Side-chain choices for a minibinder against a zinc-finger domain

The site on this target asks a helical binder to fit a surface made mostly of loops and short strands. Nonpolar side chains lie there among lysines, histidines and backbone polar groups, so the chemical problem is to cover the greasy parts without leaving the polar ones stripped of water and unpaired. The target is a transcription factor zinc-finger domain-containing protein from unclassified Lentisphaerota, and the sequence may be one domain of it.

Target sequence: MQCPLCKKHTMALVEVAQDLTGSVCSACSGVWLDRARYDAWRVRLRGDLPETATPAQLDVSDNHKAKLCPQCGHMLLPYRVGHGLSFSIDYCGACGGVWCDRGEWDAIKAKNLHDNLHDIVSQNWQAAVRQSDVQASIEQSYARHLGPNYAKARELKSWLHGQSQKALILAYLADPKPAAP

Starting minibinder, 71 residues: MFRELLDDFERQVEWFLEYPDVDEEINRALQKTYREVQALFERGNVSEKERRRFLRQREYFEMIQERWRRR

Co-folded model of the target and the binder:
Amino acid sequence: MQCPLCKKHTMALVEVAQDLTGSVCSACSGVWLDRARYDAWRVRLRGDLPETATPAQLDVSDNHKAKLCPQCGHMLLPYRVGHGLSFSIDYCGACGGVWCDRGEWDAIKAKNLHDNLHDIVSQNWQAAVRQSDVQASIEQSYARHLGPNYAKARELKSWLHGQSQKALILAYLADPKPAAP
Amino acid sequence: MFRELLDDFERQVEWFLEYPDVDEEINRALQKTYREVQALFERGNVSEKERRRFLRQREYFEMIQERWRRR
């Protein structure tokens, strides 16, 4: 089986999680997970995988280059992982296999998402990732526009969220007359 | 079977519309998926919703292939 990224390198079978064998490229360290082998592993899984300490900087490579499935030759398509991971995994819609670029599989394991690969590629998961991105973008816009005032405004917003008199407090703050000494 | 392959075809077409500058082997992979979806479509027994989805994606696919030939 040839690496879908390097194309010239044959991948080797390697244990990539307890009792899970994947195909790993020695040149780029990418990981291919066969659907049948992955599904059989999930049935055996107890959810007691050891947590790995996330290195201070995982060496993750998110290659946006178009790839072909090493198993069946169909196009691999990227799916955002989310949950604090900024990269995508590559999925074959024809055979169900998954390609992870260098470091991505280890990052997914560190987040304890590795038993949920087919959930990651679901429309519901992708919709949730998109919604989270929109919310983050809106927050970043406020941070940018408020500049040094953002920290205080965020603190006030958090405090105000817990107040039963929120509307009255907002009306007081909007009053242009300065507070009495 | 048809629905899953149609979903995959739709996503591939969307990808090509966003990233049209791909090499020939990737374009051949799109053509391969199209032929498989078309073969299942020609058997009949697809819902009206699936028929409309496929015909729309076929229009985009043909446009992608026309642009490819002119490169």

All structures and binding outcomes here are computed, and none is measured. Each variant is made from the baseline, meaning the best design so far, and is compared with it.

The first variant carries E25I, in the binder's second helix. The glutamate forms a salt bridge with target K7 and rests against target L68. Judged against the baseline, the variant's predicted hold on the target is looser. The model cannot place this binder reliably, so there are no new contacts to read. Isoleucine gives up the charge pairing and suits a helix less well, and either could contribute.

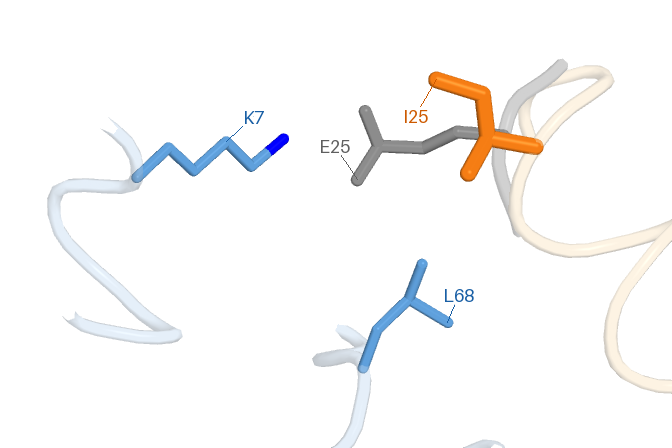
Binder substitution E25I beside target K7 and L68, with the old side chain in gray, the new one in orange and target residues in blue. In every panel, a dashed line is a polar contact in that particular model; the text follows the consensus of the predictions, so the two can differ.

K32A shortens a second-helix lysine that hydrogen-bonds to the backbone of target C72 and lies against target H74. With this substitution, the binder is predicted to underperform the baseline. Alanine keeps no lasting contact with the target, which suggests that the position needs a long side chain to reach this loop.

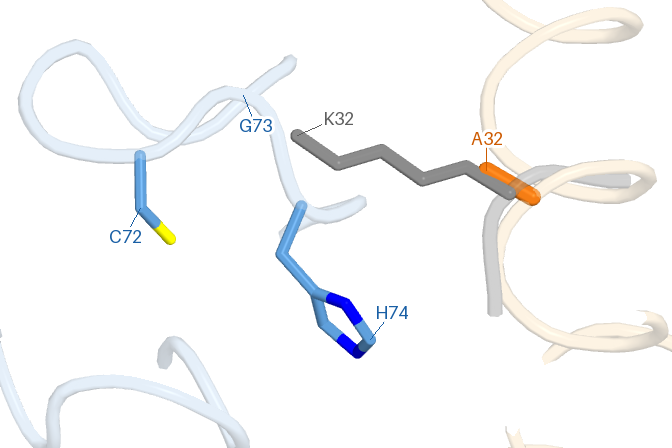
Binder substitution K32A, with target C72, G73 and H74.

R11E reverses a charge in the first helix, where the arginine lies across target L77 and Y79 and hydrogen-bonds to the latter. All told, the variant is expected to bind the target more weakly. Glutamate still meets L77 but loses Y79, probably because it lacks the reach and the hydrogen-bond donors of arginine.

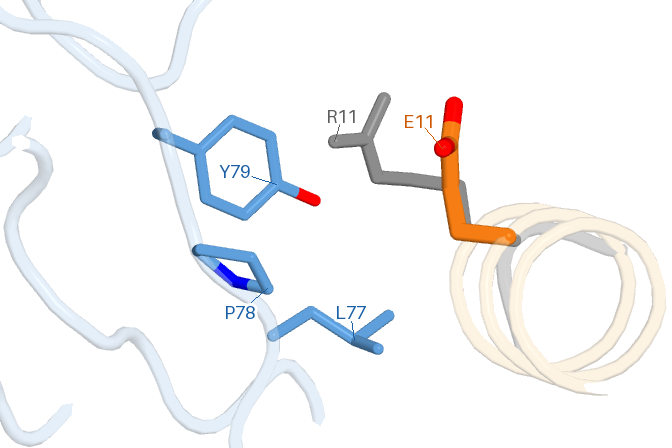
Binder substitution R11E, with target L77, P78 and Y79.

W15G removes a first-helix side chain that covers target A66, M75, L77 and P78. Carrying it, the modelled complex appears less stable than the baseline. No dependable binding arrangement emerges. The likely cost is the loss of a broad nonpolar surface, perhaps compounded by the flexibility that glycine brings to a helix.

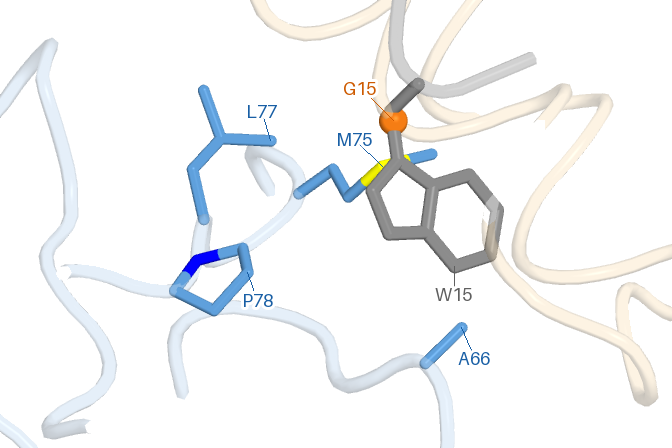
Binder substitution W15G, with target A66, M75, L77 and P78.

The next variant combines D8Y in the first helix with I26F in the second. The aspartate touches target G93, and the isoleucine sits against target A66, L68 and M75. Against the target, this form is predicted to perform better than the baseline, and both substitutions are carried forward.

Binder Y8 now contacts target H74, L77 and G93 and hydrogen-bonds to the backbone of target M75, while binder F26 lies on target A66, K67 and L68. Binder R11 also trades its hydrogen bond to target Y79 for one to the backbone of target P78. The rings plausibly fill the interface more fully, but they arrive together, so neither can be credited alone.

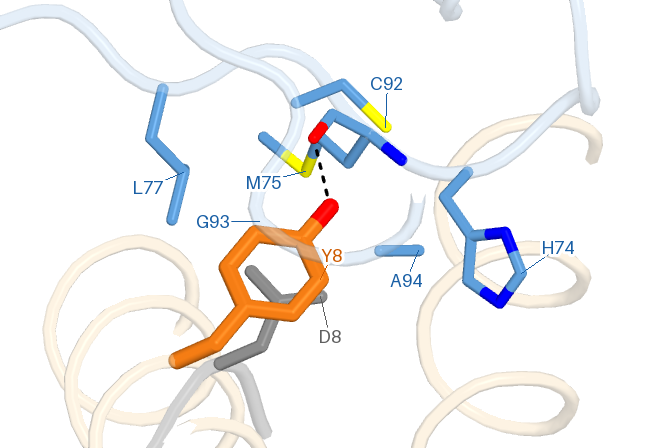
Binder substitution D8Y, with target H74, M75, L77, C92, G93 and A94.

M1G changes the binder's N-terminal residue, which lies in a loop and has no persistent contact with the target. The variant's computed hold is neither firmer nor looser than the baseline's. Glycine makes no lasting contact either, as one might expect at a chain end away from the interface. The baseline keeps its methionine.

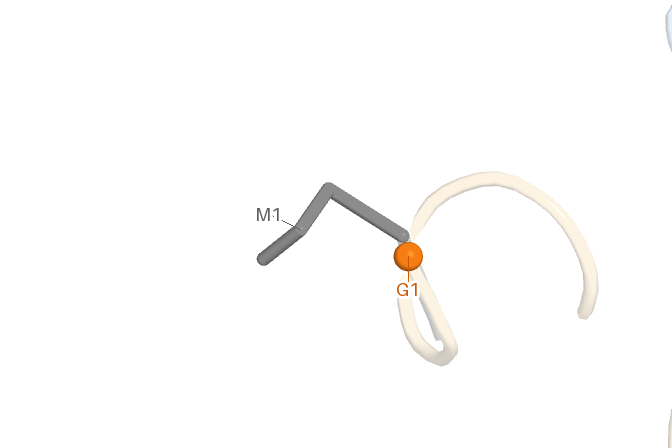
Binder substitution M1G, with no target residue close enough to be drawn.

L40A trims a second-helix leucine that does not regularly touch the target. In the prediction, this binder performs like the baseline. The alanine also stays off the target, and although binder Y8 picks up a contact with target A94, that brings no evident benefit. The substitution is not kept.

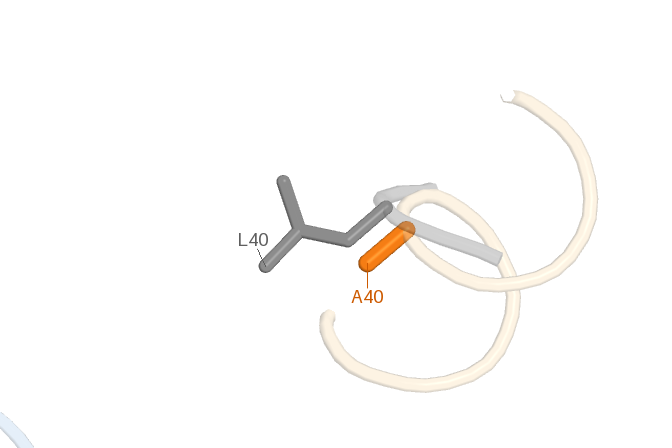
Binder substitution L40A, with no target residue near enough to appear.

E18V replaces a first-helix glutamate that likewise has no settled target contact. Overall, the variant is predicted to bind the target far more weakly. Its placement on the target is uncertain, and the contacts do not explain the loss. One possibility is that exchanging a charged, helix-friendly residue for a beta-branched nonpolar one disturbs the binder's own structure.

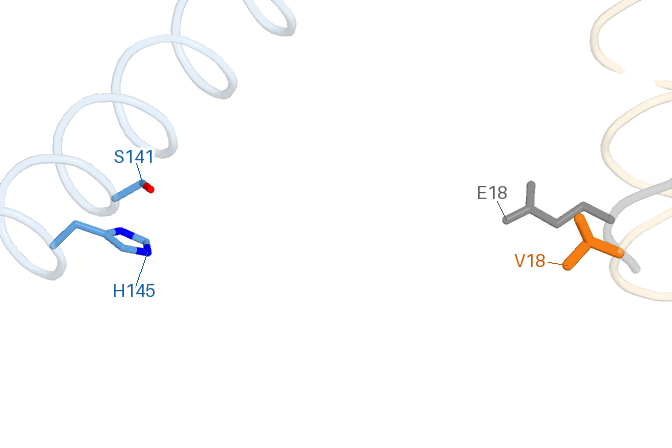
Binder substitution E18V, with target S141 and H145.

Q12F and K32Y together put a new aromatic ring on each of the first and second helices. The glutamine leans on target L77, while the lysine contacts target H74 and hydrogen-bonds to the backbone of target C72. With this pair, the computed complex appears much less stable than the baseline. Neither ring can be located with confidence. Phenylalanine may crowd the target, and tyrosine may fail to replace the lysine's flexible reach, but the two effects cannot be separated.

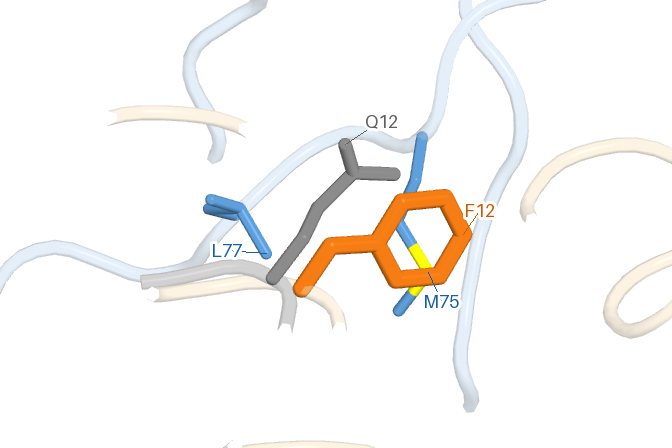
Binder substitution Q12F, with target M75 and L77.

Y8W enlarges the first-helix ring that touches target H74, L77 and G93 and hydrogen-bonds to the backbone of target M75. The Y8W form is expected to perform far worse against the target than the baseline. The model finds no trustworthy way to seat it. Tryptophan is bulkier and lacks the hydroxyl, so the position seems to depend on the particular shape and hydrogen bonding of tyrosine.

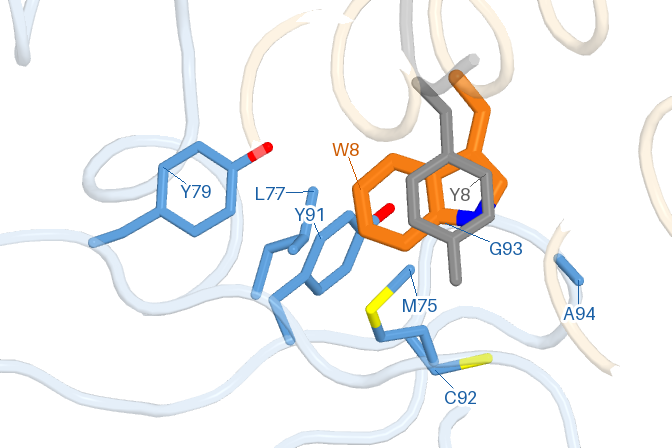
Binder substitution Y8W, with target M75, L77, Y79, Y91, C92, G93 and A94.

D7E lengthens a first-helix aspartate that hydrogen-bonds to Q123, in a helix of the target. Set beside the baseline, the variant has a predicted hold that is no firmer and no looser. Glutamate keeps the hydrogen bond and adds some packing against Q123. Either acid apparently serves, and the aspartate stays.

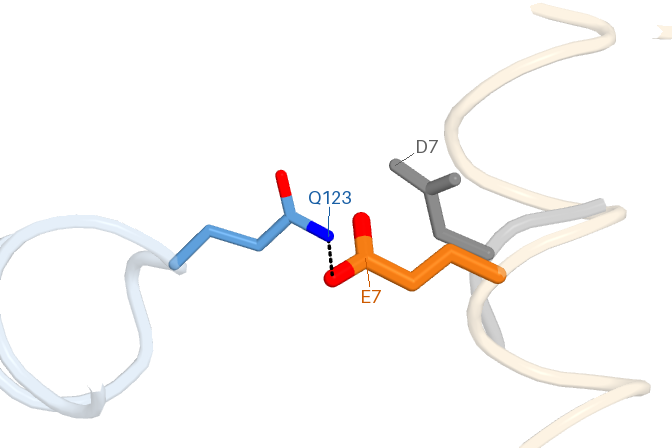
Binder substitution D7E, with target Q123.

W15L puts a smaller, aliphatic side chain in place of the tryptophan, which in this baseline rests on target A66, M75 and L77. The resulting binder is predicted to underperform the baseline by a wide margin. Leucine touches target L77 and P78 but not A66 or M75. Elsewhere, binder Y19 comes against target K65 and A66, and binder Q12 loses target L77. Hydrophobicity alone seems insufficient here, probably because it takes a broad ring to span from the target's loop to its strand.

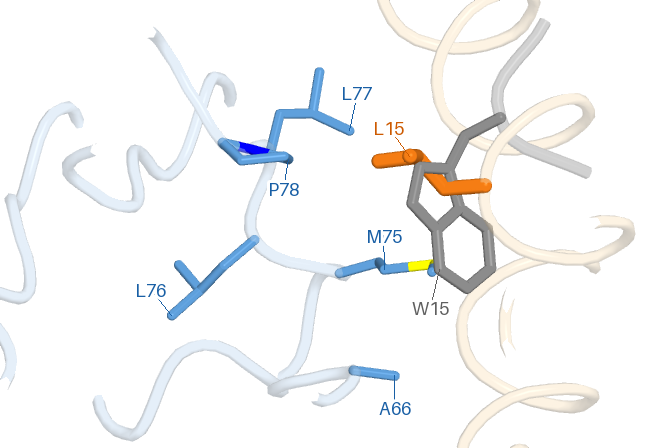
Binder substitution W15L, with target A66, M75, L76, L77 and P78.

E36R reverses the charge of a second-helix glutamate that lies against target H74 and hydrogen-bonds to it. On balance, the variant is modelled as binding the target more weakly. Arginine only grazes target H74 and A94, and the hydrogen bond is gone. From this direction the histidine probably prefers an acceptor, which a carboxylate supplies and an arginine side chain cannot.

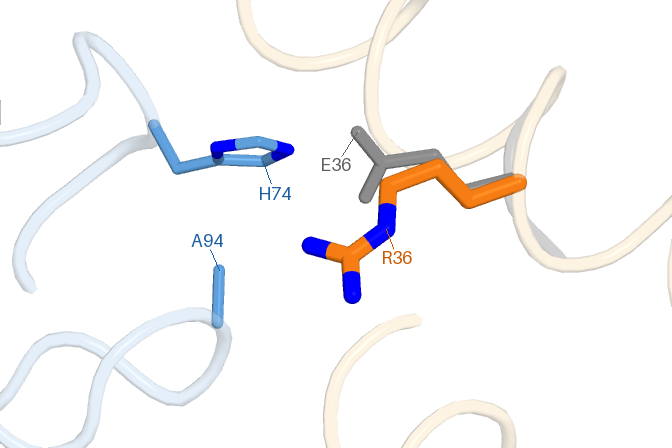
Binder substitution E36R, with target H74 and A94.

L30F enlarges a second-helix leucine that has no sustained contact with the target. Carrying L30F, the modelled complex appears more stable than the baseline, and this variant takes its place. The phenylalanine has no sustained contact in this model either, but binder Y8 gains target A94 and binder A29 settles against target H74. The benefit may therefore be indirect, with the larger ring adjusting how the helices sit on the site.

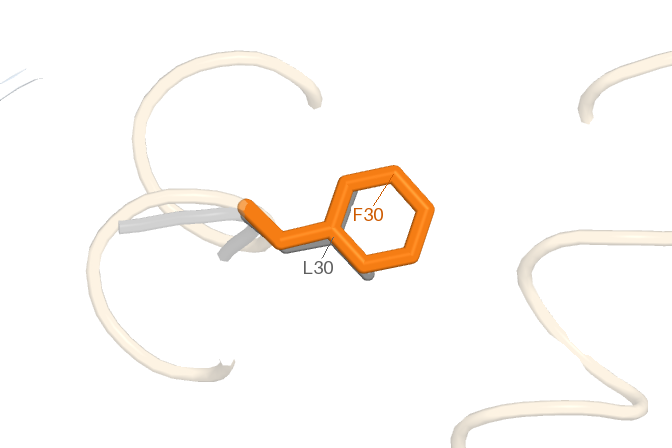
Binder substitution L30F, with no target residue close enough to be shown.

Q12G strips the side chain from the first-helix glutamine that touches target L77. Against the target, the Q12G form is predicted to perform better than the baseline, and it is carried forward. Glycine only brushes target M75 and L77, but its neighbours shift. Binder Y8 gains target M75 and C92 while leaving H74 and A94, binder R11 gains packing against target P78, and binder W15 loses target M75. Removing bulk may let the helix nestle closer to the strand. That reading agrees with the result for Q12F, although that variant also carries K32Y.

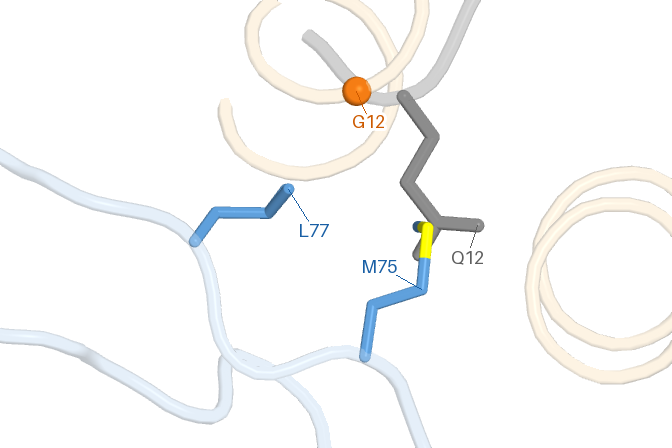
Binder substitution Q12G, with target M75 and L77.

W15Y comes paired with K32R. In the current baseline the tryptophan covers target A66, L77 and P78, and the lysine touches only target H74. Judged against that baseline, the variant's computed hold is neither firmer nor looser. Tyrosine keeps the tryptophan's packing partners and hydrogen-bonds to the backbone of target H64 and A66. Arginine lies against H74 and hydrogen-bonds both to it and to the backbone of target C72. The added bonds may do little more than repay the cost of taking polar groups out of water, or the substitutions may offset each other. Neither is kept.

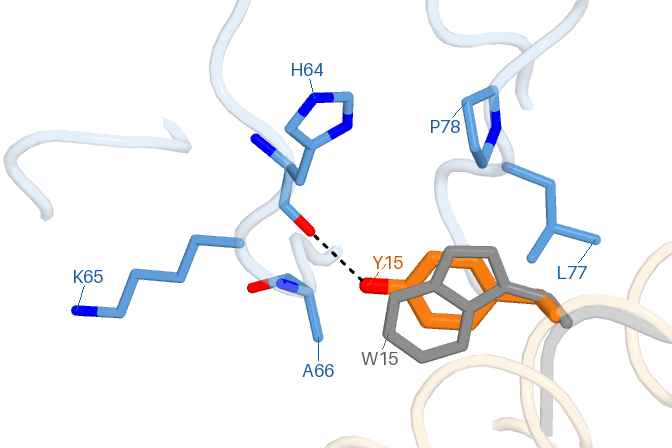
Binder substitution W15Y, with target H64, K65, A66, L77 and P78.

Another variant joins E25D to K32R, both in the second helix. By now the glutamate rests on target L68 without its earlier salt bridge, and the lysine rests on target H74. This binder is expected to perform like the baseline. The shorter aspartate scarcely reaches L68, while arginine again contacts H74 and hydrogen-bonds to it and to the backbone of target C72. Both changes may be neutral, or a small loss may cancel a small gain. The baseline is unchanged.

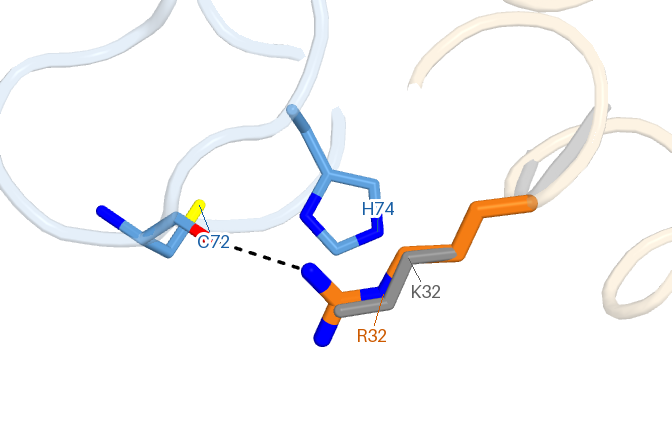
Binder substitution K32R, with target C72 and H74.

The best design overall carries D8Y, Q12G, I26F and L30F. It is predicted to bind far better than the starting design, and its interface is modelled with confidence.

Final sequence: MFRELLDYFERGVEWFLEYPDVDEEFNRAFQKTYREVQALFERGNVSEKERRRFLRQREYFEMIQERWRRR

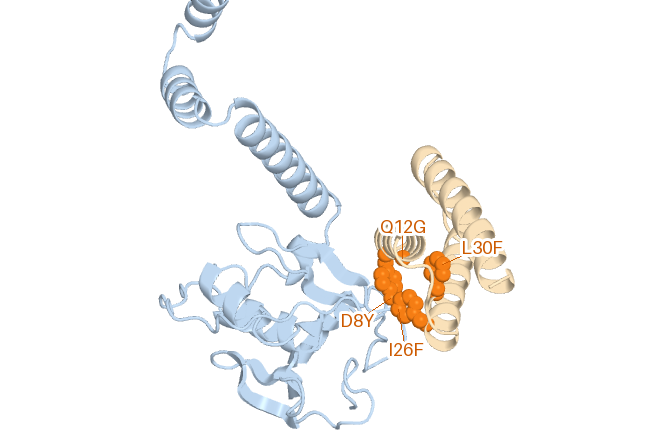
The whole final complex, with the target in pale blue, the binder in pale orange and the side chains that differ from the start as orange spheres.

The predictions favor a binder that covers the target's stretch from H74 to Y79 and the neighbouring loop from A66 to L68. On the binder's first helix, they favor tyrosine at position 8, which fits against target M75, L77, C92 and G93 and bonds to the M75 backbone. Position 11 suits an arginine lying along the target's strand, and position 12 does best with glycine among the residues tried. Position 15 calls for a broad aromatic ring over target A66, L77 and P78: tryptophan serves, and tyrosine is tolerated alongside K32R. Either acid at position 7 reaches target Q123.

On the second helix, the favored design has phenylalanine at position 26, covering target A66 to L68 and M75, though it is tested only together with D8Y. A phenylalanine is also favored at position 30, and in the final model it joins binder T33 against target M75. Around target H74, the predictions favor a long basic residue at binder position 32 and a glutamate at 36, with binder A29 packed alongside. An acid suits binder position 25, while in the preceding loop binder V22 touches target A66 and binder D23 supplies the salt bridge to target K7.

The predictions argue against reversing the charge at binder positions 11 or 36, and against tryptophan at 8, glycine or leucine at 15, isoleucine at 25, alanine at 32, and the pairing of Q12F with K32Y. They also disfavor valine at 18, so a position without steady target contacts should not be assumed free to change.